# Editing a minibinder against a Bacteroidota LEA-2 domain protein

The target was a late embryogenesis abundant protein from Bacteroidota, containing an LEA-2 subgroup domain.

Target sequence: MKNKLLLCSYLILSLAMTACRAPKDLEFREYNSVSLDNMSFTSSTLKMNLVYYNPNNFGLELKRTELDIYVDSTFLGHSSQELQVAVPRRDVFTIPLKVELDMKNLLKNGLTTLLNKEVLVRAVGNVKVGKAGVYKNIKVDYSSKQQFSLF

Starting minibinder, 70 residues: HHMSEEEKQIKRLEKIGPDAMNELMKILHERGEPHKILPIHVIVMALLLANPDFKTPEEVVELVKEKFLQ

Structure prediction before any mutation:
């Protein structure tokens, strides 16, 4: 009796440990639809679509992003969006990104950086994700090497 | 009231800049170079500020094509 009970407890614990595996990171696929909002040239908004794959066997909903964007050490702009993006299990999804550019800072401090062949793009902030009305804020500090070279 | 020099510059940038940048974005997409949109935007602003004699979007577009886009 005790040996069977201990074995069952070990099996239940093993299944629980397997079922509680940490979520896998979303996988970047591509960006597309890059454009600028031309309503104001001196206060422009950079727009693009980011395509990701969700390798997890569960879905989420992306509710809000609050991100500061940097190119190397230069502040590019801020993105604050209220979203309703479904993140389906085992599928691709698209996140619209809008960055309100700090054009005065970019002109003053960023021109030399933007002429470099390769730069480090960094997104820092918070993302609100949820499922069935339960939401959680997740800190983000993501970096990616990009090519901005004009030559 | 007279407009300040800063207000005149902003009004000029808003008159010329969007049309120039719209054409350049079209060219960059046709070339498969959308990653250059942001640096080109900054360059167009710098060129307009450095060259107060530019009166049309076409003048800026042609200079950018010559110096930065082959």
């Amino acid at each position: 009796m005790k040996n069977k009970l201990l074995l069952c407890s070990y099996l239940i614990l093993s299944l629980a440990m397997t079922a509680c595996r940490a979520p896998k990171d979303l996988e970047f696929r591509e960006y597309n639809s890059v454009s600028l909002d031309n309503m104001s040239f001196t206060s422009s908004t950079l727009k693009m679509n980011l395509v990701y794959y969700n390798p997890n066997n569960f879905g989420l909903e992306l509710k809000r992003t609050e991100l500061d964007i940097y190119v190397d050490s230069t502040f590019l702009g801020h993105s604050s969006q209220e979203l309703q993006v479904a993140v389906p299990r085992r599928d691709v999804f698209t996140i619209p990104l809008k960055v309100e550019l700090d054009m005065k800072n970019l002109l003053k401090n960023g021109l030399t950086t933007l002429l470099n062949k390769e730069v480090l793009v960094r997104a820092v902030g918070n993302v609100k994700v949820g499922k069935a009305g339960v939401y959680k804020n997740i800190k983000v500090d993501y970096s990616s090497k990009q090519q901005f070279s004009l030559f | 009231h007279h407009m300040s020099e800063e207000e005149k510059q902003i009004k000029r940038l808003e008159k010329i800049g969007p049309d120039a940048m719209n054409e350049l974005m079209k060219i960059l997409h046709e070339r498969g170079e959308p990653h250059k949109i942001l640096p080109i935007h900054v360059i167009v602003m710098a060129l307009l500020l450095a060259n107060p004699d530019f009166k049309t979007p076409e003048e800026v577009v042609e200079l950018v094509k010559e110096k930065f886009l082959q």

The site was largely hydrophobic. Binder helix 1 ran along the target's strand and loop from V34 to T42. Helix 2 lay against target L76, L101 and the helical residues M103, L106, L107, L111 and L114, while helices 2 and 3 met the target's tail at L150 and F151.

Every structure and effect on binding described here was computed, not measured. Each mutant was made from the best binder so far, the incumbent, and compared with it.

## Helix 2 and the target's helical surface

The first mutant changed V to I at position 42 and K to E at position 55. Due to these edits, the predicted interaction was greatly reinforced. Binder V42 had contacted target L106, L107, L111 and L114, and I42 kept all but L107. Elsewhere, the binder gained contacts with target M39 and lost some with S40 and T42. Position 55, in a loop, had no steady contact before or after. A larger aliphatic side chain may have fitted the leucines better, but neither edit was tested alone. Both were carried forward.

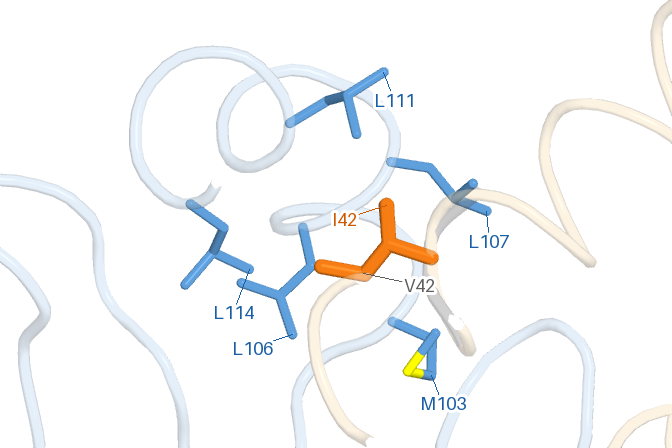
V to I at position 42, with the old side chain gray, the new one orange, and target M103, L106, L107, L111 and L114 blue. These views use one predicted model apiece and draw its polar contacts as dashes; the discussion ignores those that don't recur across predictions.

Changing I to H at position 10 and M to I at position 45 severely compromised predicted affinity. Binder I10 had grazed target F41, and binder M45 had rested on target L107. The mutant could not be placed reliably. Added polarity at 10 or branching near the backbone at 45 could have been responsible, and neither edit was kept.

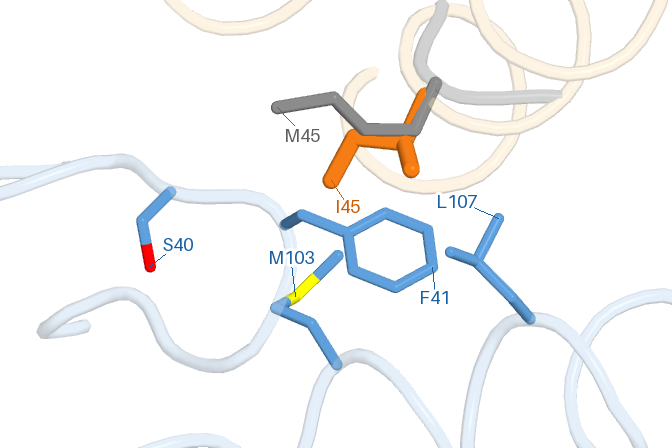
M to I at position 45, laid onto the incumbent's pose beside target S40, F41, M103 and L107.

## Helix 2 and the target's tail

Carrying I to L at position 40, the binder formed a weaker modelled interaction than the incumbent. Both side chains touched target L150, while binder L49 lost target F41 and binder E14 gained target S40. Since isoleucine and leucine are isomers, shape probably mattered here beyond hydrophobicity. I40 stayed.

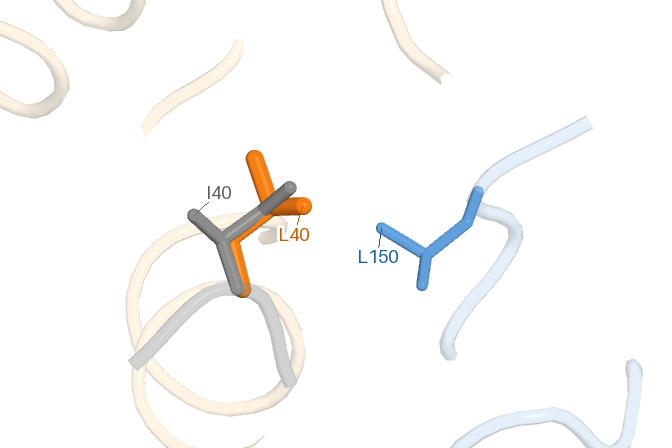
I to L at position 40, beside target L150.

In predicted binding, the mutant with K to I at position 36 was badly impaired. Binder K36 had lain against target L150 and hydrogen-bonded to its backbone, whereas the mutant had no dependable pose. Lysine offers a flexible hydrocarbon stem ending in a hydrogen-bond donor, a combination that probably suited this tail and that isoleucine lacks. The edit was dropped.

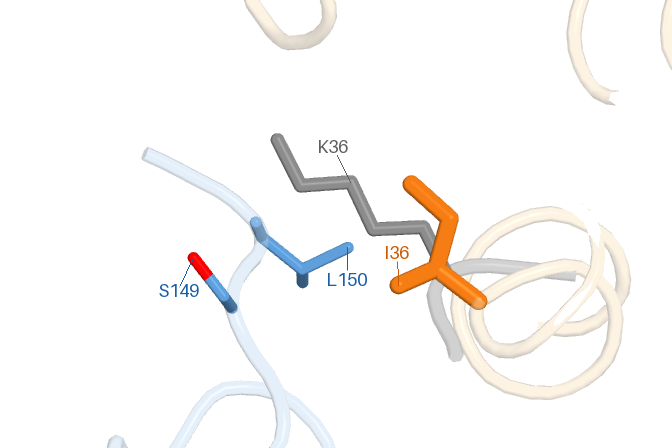
K to I at position 36, near target S149 and L150.

The computed binding call for P to L at position 39 was essentially no change. Proline had contacted target F148 and L150, and leucine kept only F148. The pose shifted, bringing binder I10 against target K104 and L107 and taking binder M21 away from target L36 and M39. Gains and losses may have cancelled, and the incumbent stood.

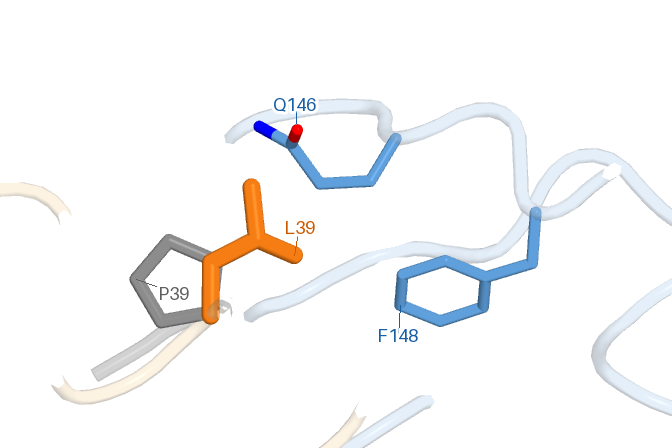
P to L at position 39, with the old binder laid onto the new pose near target Q146 and F148.

For predicted binding, H to S at position 35 was harmful. Histidine had only brushed target Y31, Q147, F148 and S149, and the shorter serine brushed all but S149. Such faint contacts did not clearly explain the loss. H35 was retained.

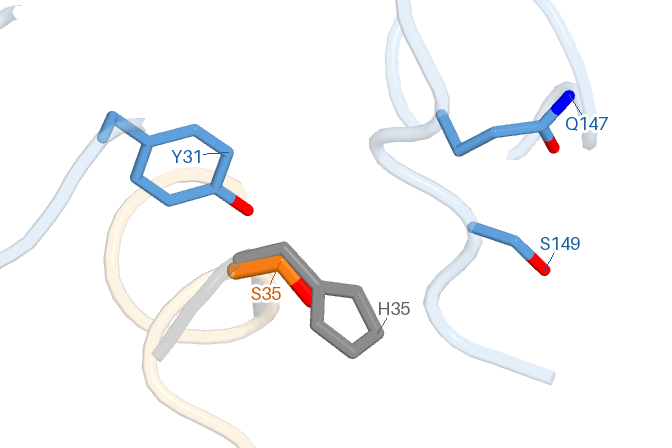
H to S at position 35, near target Y31, Q147 and S149.

## Helix 1 and target F41

Due to I to F at position 10, the modelled interaction was reinforced. Where isoleucine had scarcely reached target F41, phenylalanine packed against it. The larger side chain probably closed a gap and let the aromatic rings meet. This mutant became the incumbent.

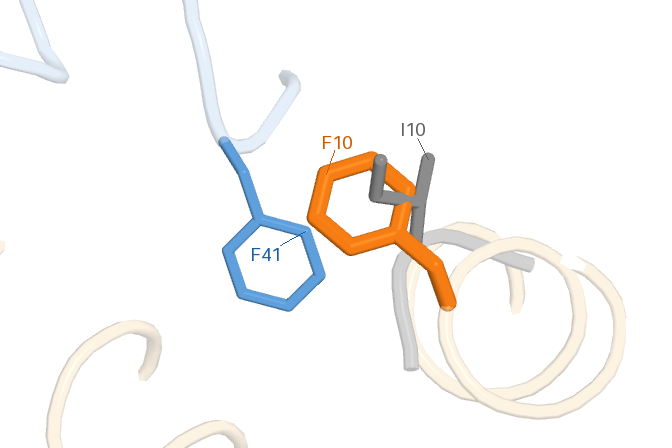
I to F at position 10, beside target F41.

## The start of helix 2

Changing L to R at position 38 and P to R at position 39 sharply reduced predicted affinity. Binder L38 had nestled among target L76, L101 and F148, and binder P39 against target L114 and L150. No trustworthy pose emerged for the mutant. Burying charge among nonpolar residues is costly and was a likely cause, although the edits could not be judged separately. Both were discarded.

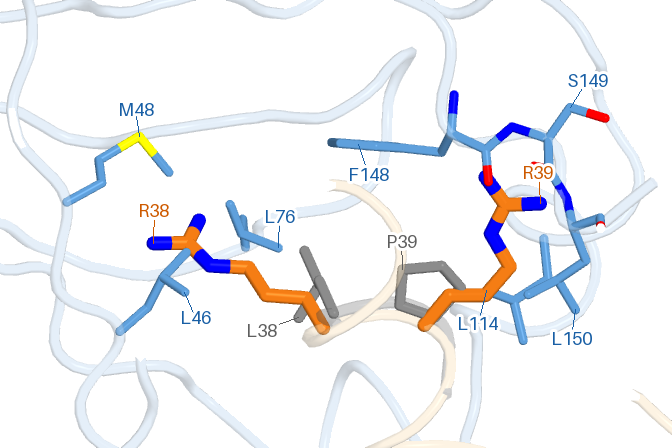
L to R at position 38 and P to R at position 39, laid onto the incumbent's pose near target L46, L76, L114, F148 and L150.

With H to E at position 35, the binder was expected to hold the target far more weakly than the incumbent did. Of histidine's glancing contacts with target Y31, Q147, F148 and S149, only Y31 remained. Taken with serine, this suggested that the ring suited the edge of the site, though the contacts did not account for so large a loss. H35 again stayed.

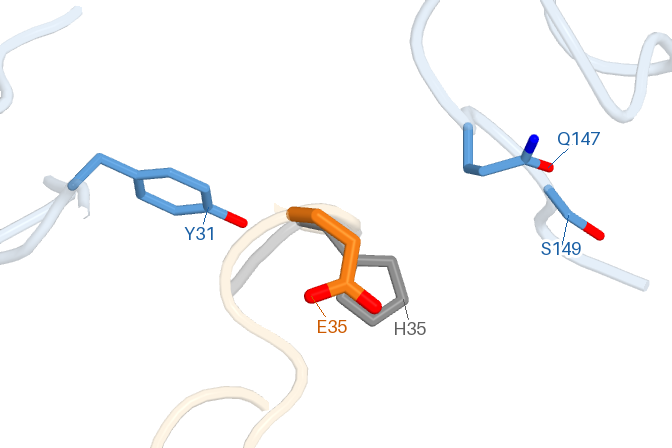
H to E at position 35, near target Y31, Q147 and S149.

## Helix 1 and the target's V34 to L36 stretch

In computed binding, the mutant with H to E at position 29 was heavily impaired. Histidine had packed against target V34 and hydrogen-bonded to its backbone, while glutamate hardly touched it. Binder M45 also lost target M39 and S40. A carboxylate cannot donate a hydrogen bond as histidine can, which may explain the result. The edit was rejected.

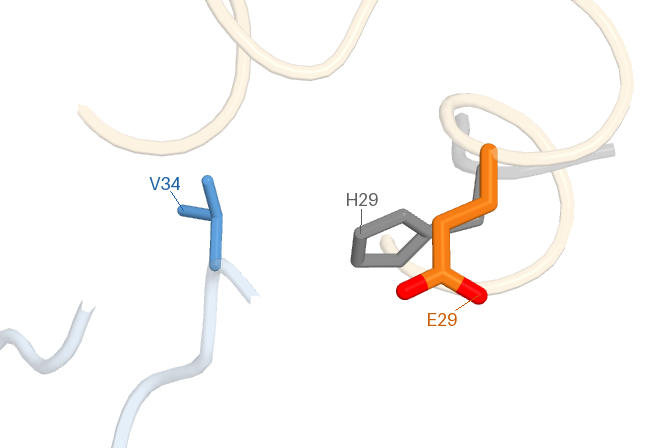
H to E at position 29, beside target V34.

The prediction for M to I at position 25 was a large loss of binding. Methionine had covered target S35 and L36, whereas isoleucine met V34 and S35. Binder P34, L48 and F68 also lost contacts. The shorter, branched side chain seemed unable to reach target L36 and may have altered how the helices sat. M25 remained.

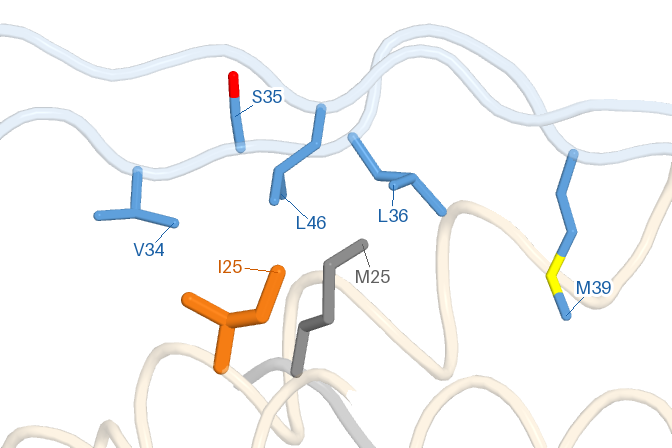
M to I at position 25, among target V34, S35, L36, M39 and L46.

For modelled binding, H to M at position 29 together with L to Y at position 48 was very harmful. Methionine kept target V34 and added Y31, but the backbone hydrogen bond disappeared. Position 48 touched target F41 before and after, and other contacts rearranged. Both replacements of binder H29 thus lost the same bond, suggesting that it mattered, although tyrosine may have contributed here. Neither edit was kept.

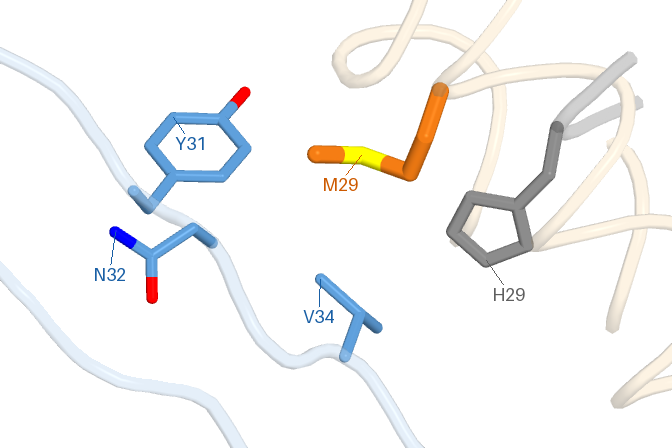
H to M at position 29, near target Y31, N32 and V34.

## Helix 3 and the target's tail

Due to F to Y at position 68, the predicted interaction was severely undermined. Phenylalanine had contacted target L150 and F151, and tyrosine retained only F151. The added hydroxyl may have been hard to accommodate in these nonpolar surroundings. The incumbent held.

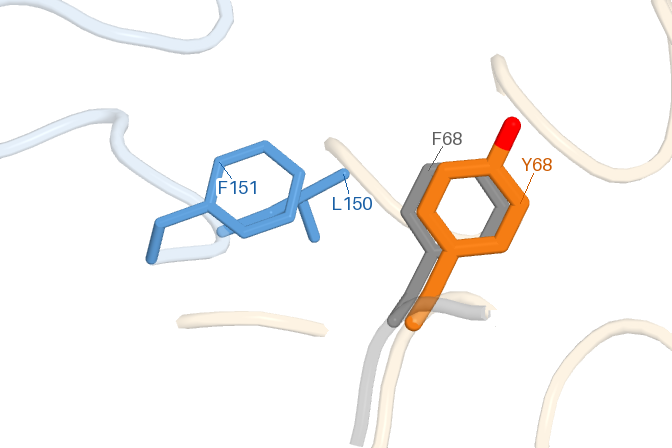
F to Y at position 68, beside target L150 and F151.

## The centre of the interface

Changing H to Y at position 41 left predicted affinity about the same. Histidine had contacted target L36, M39, S44 and M103, with a hydrogen bond to S44. Tyrosine kept that packing, added target L101 and bonded to the backbone of target S40 instead. One polar ring apparently stood in for another, but with no clear gain, H41 stayed.

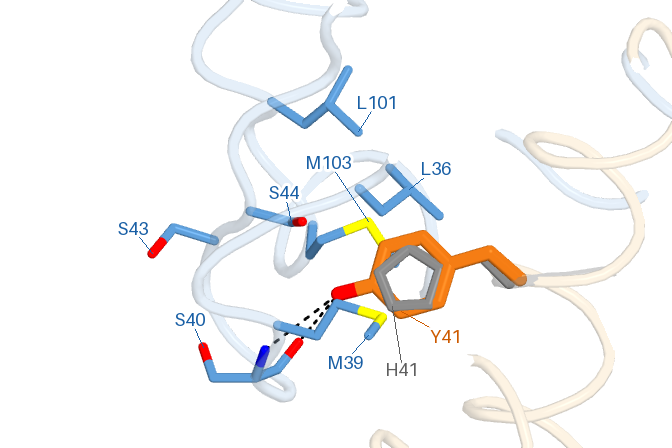
H to Y at position 41, among target L36, M39, S40, S44, L101 and M103.

Carrying L to F at position 38, the binder had a far weaker predicted interaction than the incumbent. Leucine had fitted against target L76, L101 and F148, but the mutant's placement was uncertain. Phenylalanine preserved hydrophobicity, so limited room was a plausible cause, consistent also with the earlier arginine mutant. L38 was retained.

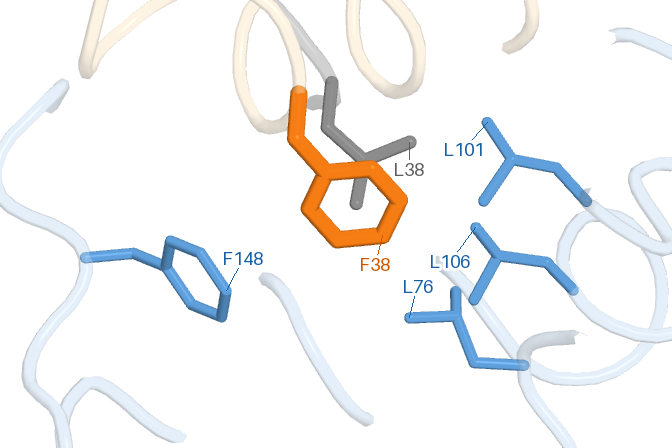
L to F at position 38, among target L76, L101, L106 and F148.

## Helix 1 and target M39

In predicted binding, the mutant with P to V at position 18 was improved. Both residues touched target M39, but nearby binder E14 gained contact with target S40 and a hydrogen bond to the backbone of target F41, while binder M45 lost target M39. Proline lacks the amide hydrogen used in helical bonding, so valine may have let helix 1 settle better against the loop. The edit was carried forward.

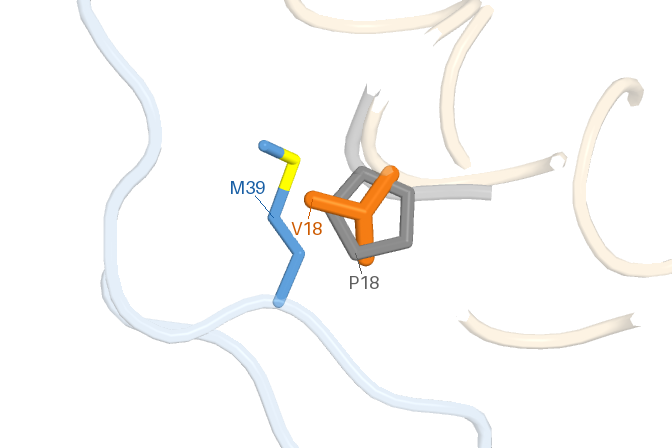
P to V at position 18, beside target M39.

The computed call for M to Y at position 21 was a large loss of binding. Tyrosine kept methionine's contacts with target L36 and M39, yet binder M25 lost target L36 and binder H29 no longer packed against target V34. The rigid ring may have pushed that end of the helix outward. It was not kept.

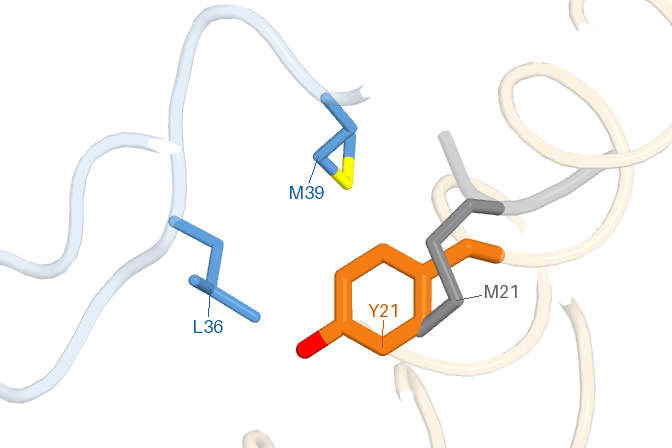
M to Y at position 21, beside target L36 and M39.

For expected binding, M to R at position 21 was very harmful. Methionine had rested on target L36 and M39, and no convincing pose was found with arginine. Like tyrosine, arginine is larger and more polar, suggesting that this spot suited a slim, nonpolar side chain. M21 stayed.

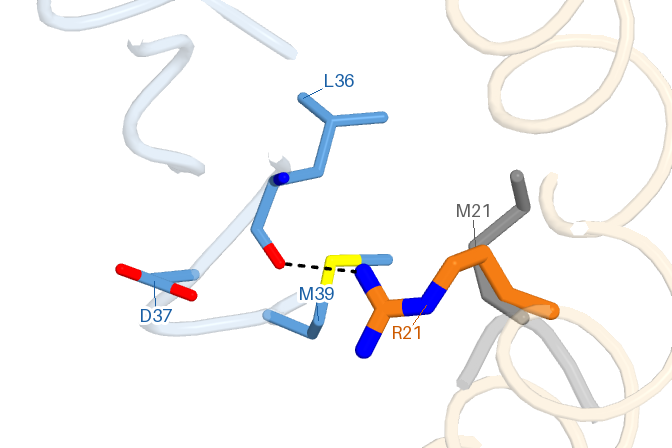
M to R at position 21, near target L36, D37 and M39.

## The whole interface

The best design combined I to F at position 10, P to V at position 18, V to I at position 42 and K to E at position 55. Its predicted binding was far better than that of the start, and its interface was modelled with confidence.

Final sequence: HHMSEEEKQFKRLEKIGVDAMNELMKILHERGEPHKILPIHIIVMALLLANPDFETPEEVVELVKEKFLQ

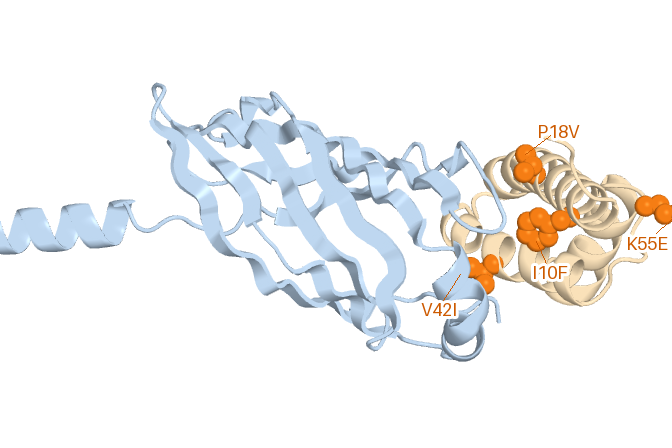
The final complex, with the target pale blue, the binder pale orange and the side chains that differ from the start as orange spheres.

On binder helix 1, the predictions favored an aromatic ring at 10 against target F41, valine over proline at 18, and flexible methionines at 21 and 25 across target L36 and M39. At 29 they favored histidine, bonded to the backbone of target V34.

On helix 2, they favored leucine at 38 against target L76, L101 and F148, and accepted either histidine or tyrosine at 41, and proline or leucine at 39. Isoleucine at 42 met the target's helical leucines, though its benefit was never separated from that of binder E55. Around the target's tail, the preferred binder residues were H35, K36, I40 and F68.

The predictions argued against putting charge on the hydrophobic surface, enlarging binder residues 21, 38 or 68, shortening 25, or giving up the hydrogen-bonding side chains at 29 and 36. Even among nonpolar residues, they favored a shape matched to each spot, with added bulk best placed where a side chain had fallen just short of the target.